# Designing a minibinder for a THAP-type domain-containing protein

The target is a THAP-type domain-containing protein from the TACK group.

Target sequence: MGKISKGVTCSIKDCNEQAVRSISREEFEKSKSGLALKEDVKGRVYLCKKHYNEYKKAYRKNVWSLERFSR

Starting binder: HNHQQEVQQLKKELRKMQKEFKKEVDEEWKEISLEDFIEEMDEMDDILDELIKLNDDDETQELMNMSDEIEEMYMRKNPEYGGFGFFQ

Structure prediction before any mutation:
Amino acid sequence: MGKISKGVTCSIKDCNEQAVRSISREEFEKSKSGLALKEDVKGRVYLCKKHYNEYKKAYRKNVWSLERFSR
Amino acid sequence: HNHQQEVQQLKKELRKMQKEFKKEVDEEWKEISLEDFIEEMDEMDDILDELIKLNDDDETQELMNMSDEIEEMYMRKNPEYGGFGFFQ
């Protein structure tokens, strides 16, 4: 997906860093990262660099690895 | 302890890893199992995590963008994995 407009804040609870990526809430929830979202989050989740990396590692572990184990 | 020198060494290491792995994905993607791909990408993202803590600058953003590009390349070559959510 594309770049984030300046000033958009990370959607993770208690995080005030600038967002650098946006993803759908559905995909974020599939990742099972354990990261809590702010109460006002709707269909898009905005992530700072740190939380985006955490999301990616969780997604690779929980979504892609599940295909390996689902046999 | 030279903090700036450590940052430059991490950046150099990550760029080398990205350059070599990007070439492998481009040319030998069939030899890279999904498990091996995940392991390499996680290793590079661990280095990115350290860079974000030590020196979160424009170059760190560029390195993150390159890792996403490599992941996109692999997924395009392996469509049976179903178009994962990073890119939605």

All structures and binding changes here come from computational prediction, not measurement.

## The tail and the Trp64 patch of the target

Problem: Do the binder replacements Leu34Ile and Gln88Glu damage binding?

Solution: They don't; predicted binding is stable, and the start remains the working design. In helix 2, Leu34 rests on target Trp64, which isoleucine only grazes. At the tail's tip, residue 88 trades a backbone hydrogen bond with target Arg44 for one with target Met1.

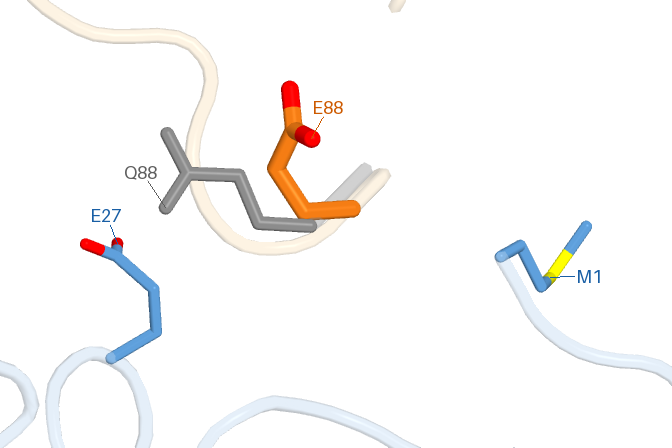
Gln88Glu near target Met1 and Glu27, with the old side chain gray, the new one orange and target residues blue. These views use one predicted model apiece and draw its polar contacts as dashes; the text follows the consensus of the predictions, so the two can differ.

Problem: Would the Phe37Trp, Glu71Gln mutant be preferred over the working design?

Solution: No; neither is predicted to bind better. The larger ring at 37 keeps target Trp64 and also reaches target Arg60, while the salt bridge from helix 3's Glu71 to that arginine becomes a hydrogen bond. The effects may be small or may cancel.

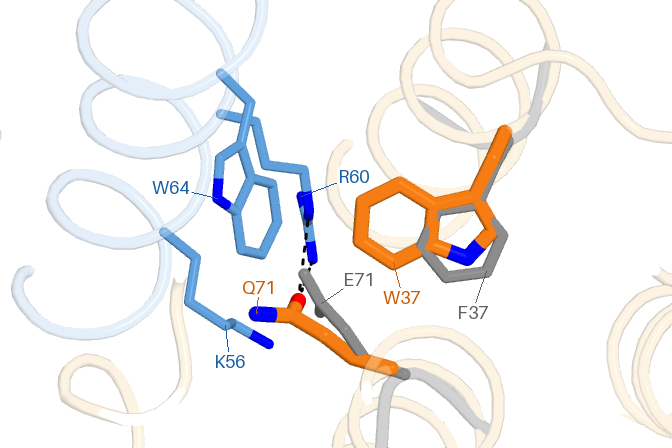
Phe37Trp and Glu71Gln beside target Lys56, Arg60 and Trp64.

## Along binder helices 2 and 3

Problem: Is the Met41Glu, Asp68Tyr mutant a better binder, a worse one, or equivalent?

Solution: A worse binder, by prediction. Glu41 pairs with target Lys56 and Arg60 where methionine only packed, but Tyr68 gives up salt bridges to target Arg21 and Lys56. The binder shifts, and its Asp45 and Asp46 also lose salt bridges, plausibly outweighing the gain.

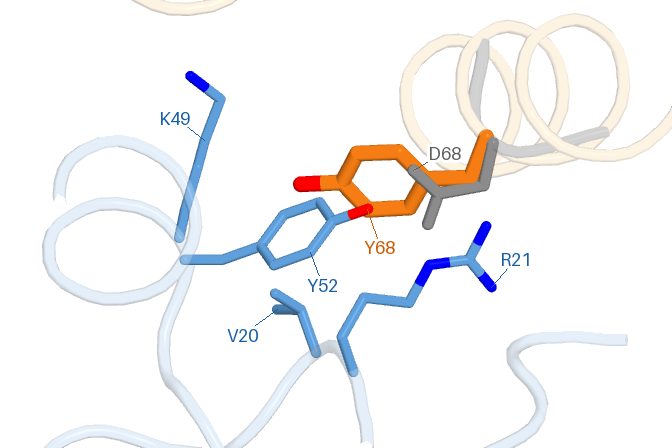
Asp68Tyr near target Val20, Arg21 and Tyr52, with the old binder overlaid on the new pose.

Problem: Does the Glu35Ser, Asp42Arg mutant outperform the working design?

Solution: No, it is predicted to underperform badly, and cannot be placed reliably on the target. The original helix 2 acids pair with target Arg68 and Arg60, respectively. Losing both, while bringing a positive charge near target Arg60, probably turns attraction into repulsion.

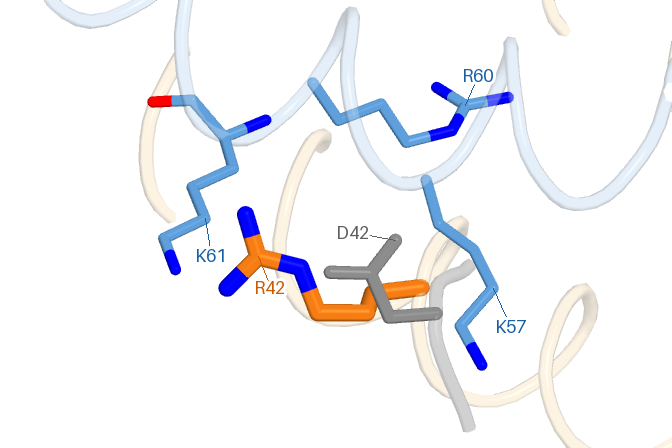
Asp42Arg with target Lys57, Arg60 and Lys61.

Problem: Would the Leu48Phe, Asp68Tyr mutant bind better or worse?

Solution: Far worse, as modelled. Either residue at 48 only brushes target Asn53. Tyr68 lies against target Arg21, Tyr52 and Lys56 without aspartate's salt bridges and hydrogen bond. Both Tyr68 mutants fall behind, suggesting that this site favors an acid, though neither isolates the replacement.

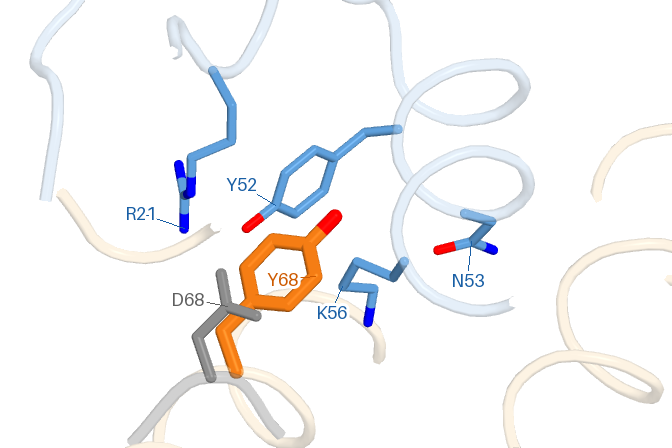
Asp68Tyr among target Arg21, Tyr52 and Lys56.

Problem: Would Gln61Leu with Tyr81Ile count as affinity maturation?

Solution: Yes, predicted affinity rises, and both enter the working design. In helix 3, Leu61 gives up a hydrogen bond to target Lys49 but still lies against it and adds target Val20. In the tail, Tyr81 hardly reaches target Glu67, whereas isoleucine settles on target Trp64. Either nonpolar contact could explain the gain.

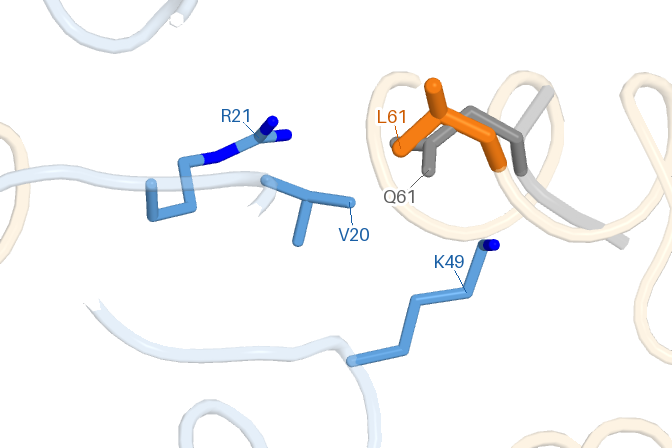
Gln61Leu beside target Val20, Arg21 and Lys49.

Problem: Do Asp45Arg and Met64Arg damage binding?

Solution: They do; predicted binding suffers severely, leaving no trustworthy complex. Binder Asp45 normally bridges target Lys56 and Arg60, and binder Met64 rests on target Lys49 and Tyr52. This positive surface likely repels the arginines.

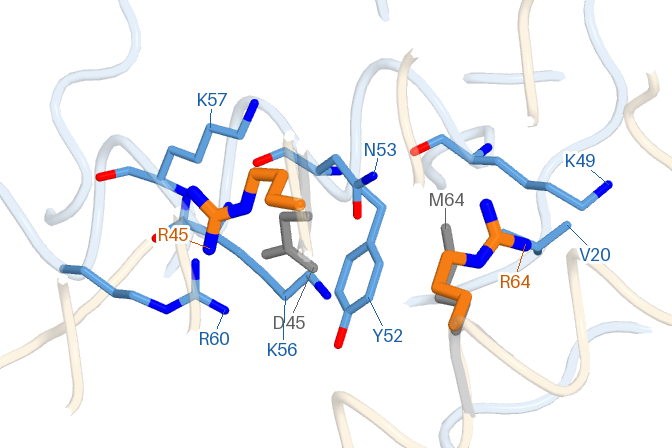
Asp45Arg and Met64Arg overlaid on the earlier pose, near target Lys49, Tyr52, Lys56 and Arg60.

Problem: Would a mutant with Asn55Gln, Met64Leu, Asn65Asp and Glu71Thr be preferred?

Solution: Yes, it is predicted to bind better and becomes the working design. Asp65 turns a hydrogen bond with target Arg21 into salt bridges with target Lys3 and Arg21, while Leu64 preserves methionine's packing. Thr71 keeps target Trp64 but loses the bridge to target Arg60, and loop residue 55 has no lasting contact. Binder Asp57, Thr60 and Ser67 gain hydrogen bonds to target lysines. The acid at 65 plausibly helps, but the credit cannot be separated.

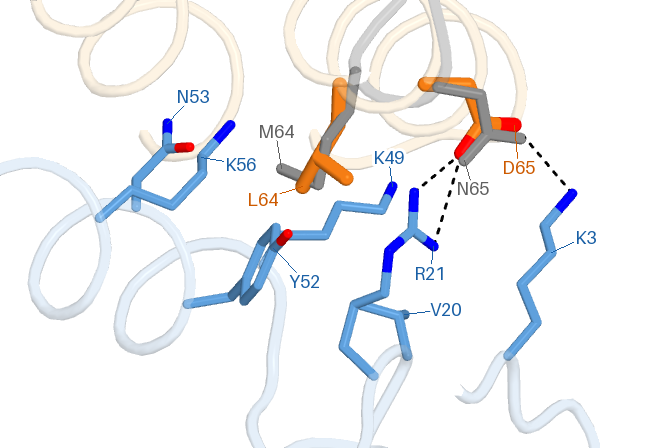
Met64Leu and Asn65Asp with target Lys3, Arg21, Lys49 and Tyr52.

Problem: Do Asp42Tyr, Leu61Tyr, Thr71Met and Gly82Val make a better, worse or equivalent binder?

Solution: A far worse one in the prediction, with its placement uncertain. Tyr42 cannot supply the salt bridge to target Arg60, and Tyr61 may crowd target Val20 and Lys49. Changing Thr71, which touches target Trp64, or the flexible, unengaged Gly82 could also contribute.

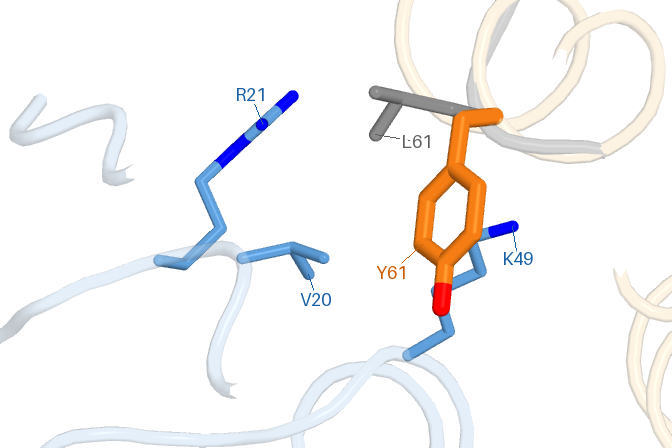
Leu61Tyr overlaid on the earlier pose, near target Val20, Arg21 and Lys49.

## The binder's loops and neighboring helices

Problem: Does the Leu34Met, Phe86Asn mutant outperform the working design?

Solution: No, its computed binding is weaker. Met34 keeps leucine's contact with target Trp64. The tail's Phe86 lies across target Lys56, Tyr59 and Trp64, but asparagine leaves that patch and the tail rearranges. Losing the ring is the likelier cause.

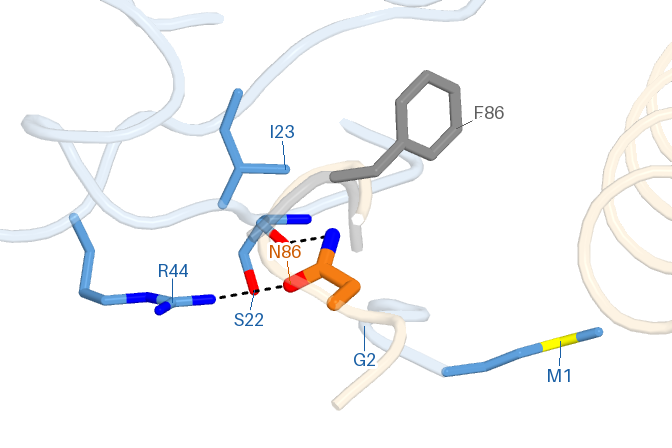
Phe86Asn near target Met1, Ile23 and Arg44, with the old binder overlaid on the new pose.

Problem: Would the Asp58Glu, Glu80Leu mutant bind better or worse?

Solution: Better, as predicted, so both join the working design. Neither position holds a target contact before or after, so direct contacts do not explain this. Binder Phe84 newly meets target Val63 and Trp64, perhaps because the tail settles differently.

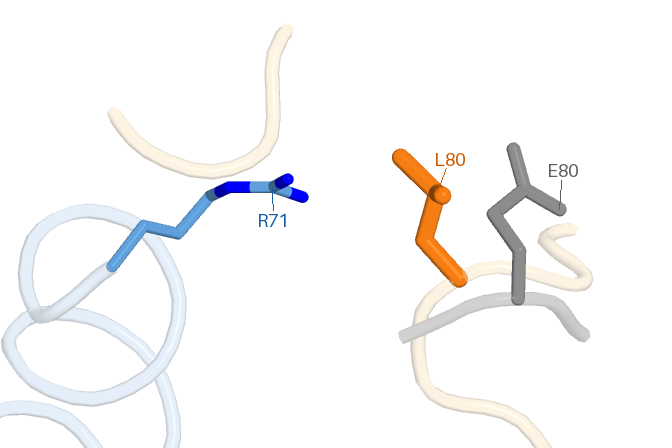
Glu80Leu with target Arg71.

Problem: Would Asp42Gln, Asp68Glu, Glu72Ile and Phe86Glu together mature affinity?

Solution: No, they erode predicted affinity. Gln42 loses the bridge to target Arg60, Glu68 keeps target Arg21 but loses target Lys56, and Ile72 releases target Met1. Glu86 leaves the aromatic patch to pair with target Arg44, which apparently does not repay these losses.

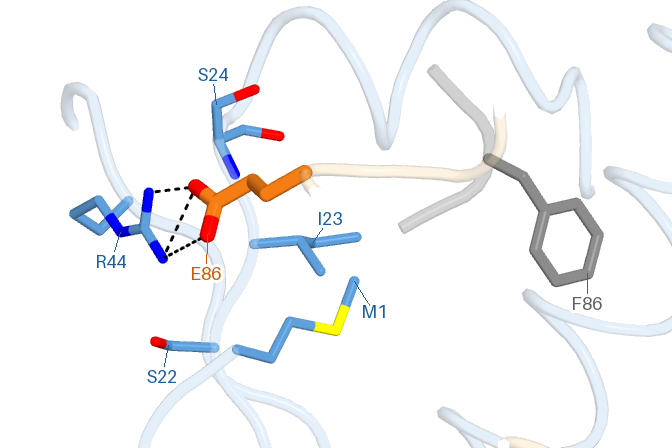
Phe86Glu near target Ser24 and Arg44, with the old binder overlaid on the new pose.

Problem: Do Asp45Trp and Gly85Arg damage binding?

Solution: They do; modelled binding falls steeply, and no reliable arrangement emerges. Bulky, neutral tryptophan cannot reproduce the salt bridges from Asp45 to target Lys56 and Arg60. Binder Gly85 only skims the surface, though arginine there could disturb the tail.

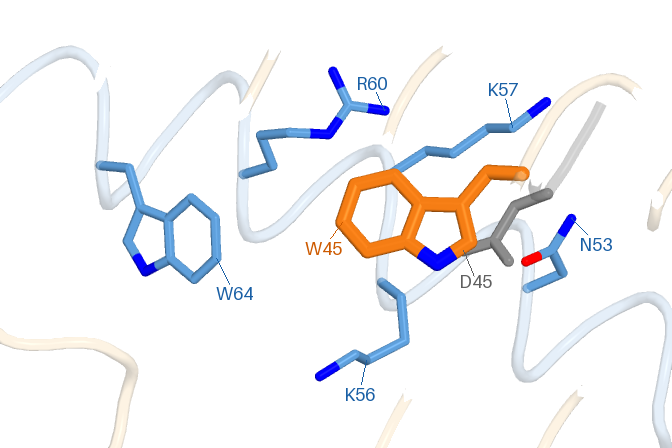
Asp45Trp among target Asn53, Lys56, Lys57 and Arg60.

Problem: Would the Phe37Trp, Leu64Glu mutant be preferred?

Solution: No, the working design is predicted to bind far better. Glu64 gains polar bonds to target Asn53 and Lys56 but loses leucine's packing on target Lys49. Trp37 again adds target Arg60, while binder Ile38 and Phe84 slip off target Trp64. Since Trp37 is tolerated in the earlier pairing, suspicion falls on placing a charge at the packed position 64.

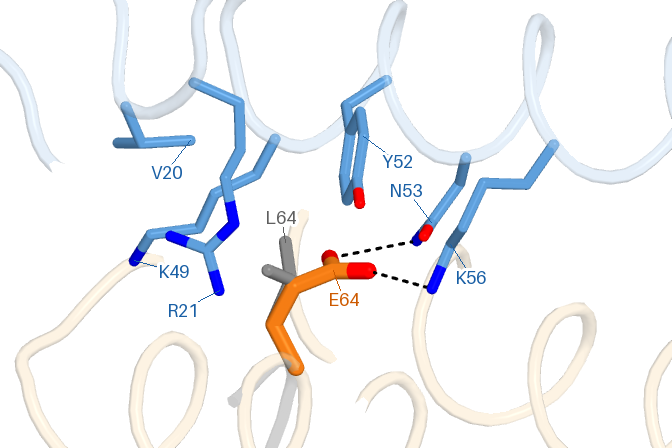
Leu64Glu with target Lys49, Tyr52, Asn53 and Lys56.

Problem: Is the Asp56Val, Phe84His mutant better, worse or equivalent?

Solution: It is a worse predicted binder. In the loop between helices, Val56 removes a like charge near target Glu17 but also the salt bridge to target Lys49. His84 hydrogen-bonds to target Trp64 and stays against it, yet lacks phenylalanine's reach to target Val63 and Glu67. Either loss could matter.

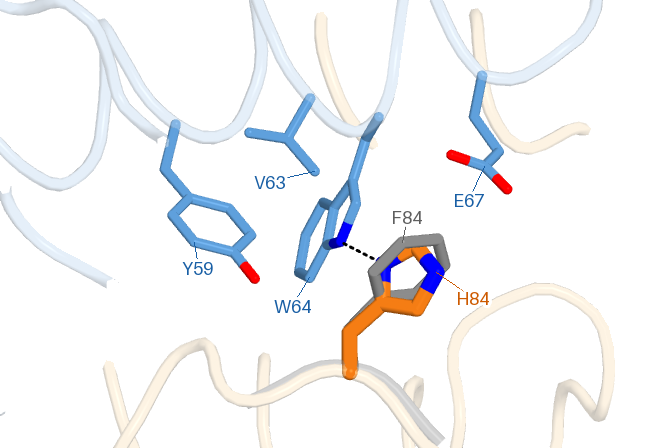
Phe84His beside target Val63, Trp64 and Glu67.

Problem: Does the Ile38Ser, Gln88Leu mutant outperform the working design?

Solution: No, it is predicted to underperform. Ile38 spans target Arg60, Trp64 and Ser65, while the small serine keeps only the arginine. Leu88 lets go of target Arg44. Binder Met75 and Phe86 also leave target Trp64, suggesting that the nonpolar cluster loosens.

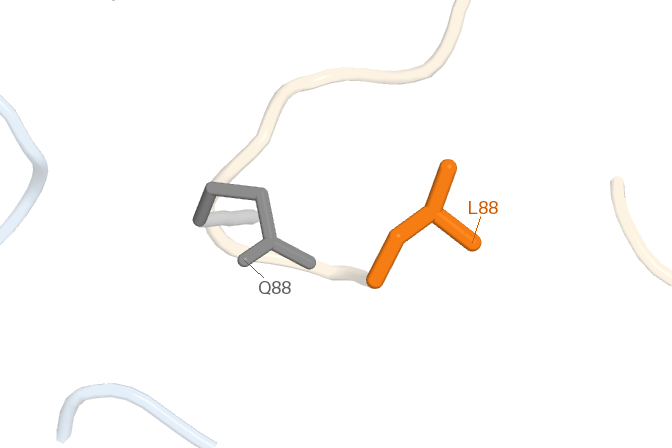
Gln88Leu, with the old binder overlaid on the new pose and no target residue close enough to draw.

Problem: Would a mutant with Asp45Tyr, Asp57Glu, Asp68Glu and Phe86Glu bind better or worse?

Solution: Far worse by prediction, with no dependable structure to inspect. It removes the acid bridging target Lys56 and Arg60 and the ring covering target Tyr59, both likely costs. It also lengthens the acids at 57, beside target Lys49, and 68, beside target Arg21.

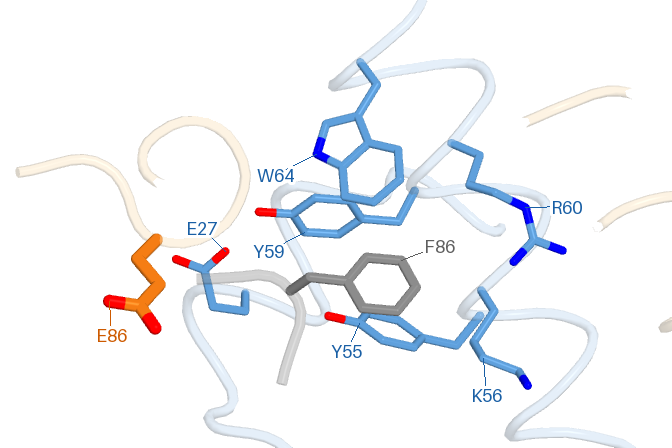
Phe86Glu overlaid on the earlier pose, near target Lys56, Tyr59 and Trp64.

Problem: Would Met41Glu, Asp42Val, Glu72Ala and Phe86Ile count as affinity maturation?

Solution: No, predicted affinity erodes sharply. Glu41, like methionine, merely rests on target Arg60, so the salt bridge lost with Asp42 goes unreplaced. Ala72 loses target Met1, and Ile86 drifts from the aromatic patch, hinting that nonpolar character alone is insufficient there.

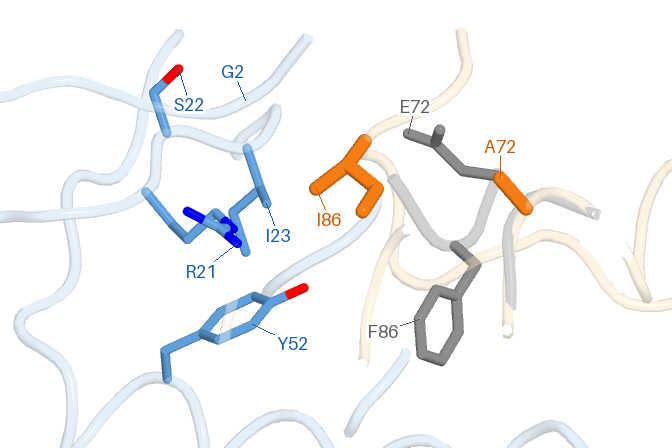
Phe86Ile and Glu72Ala near target Arg21, Ile23 and Tyr52, with the old binder overlaid on the new pose.

## The whole interface

The best design carries Asn55Gln, Asp58Glu, Gln61Leu, Met64Leu, Asn65Asp, Glu71Thr, Glu80Leu and Tyr81Ile. It is predicted to bind far better than the start, with a confidently modelled interface.

Final binder: HNHQQEVQQLKKELRKMQKEFKKEVDEEWKEISLEDFIEEMDEMDDILDELIKLQDDEETLELLDMSDEITEMYMRKNPLIGGFGFFQ

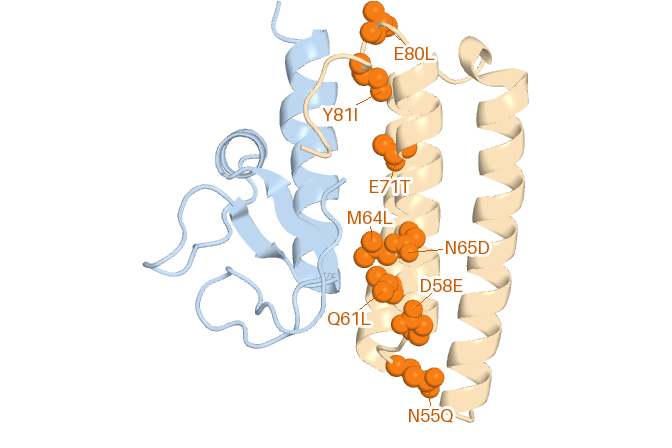
The final complex, with the target pale blue, the binder pale orange and changed side chains as orange spheres.

The predictions favor short acids facing the target's lysines and arginines, especially binder Asp42, Asp45 and Asp68, supported by Glu35, Asp56 and Asp65. They also favor leucines at binder positions 61 and 64, against target Val20, Lys49 and Tyr52. Around target Trp64, they favor a nonpolar cluster of binder Ile38, Met75 and Ile81 with the rings of Phe84 and Phe86.

Because the replacements come in groups, these preferences are inferences. They argue against swapping the central acids for positive or neutral residues, charging position 64, shrinking Ile38 or giving up those tail rings, even for a new salt bridge.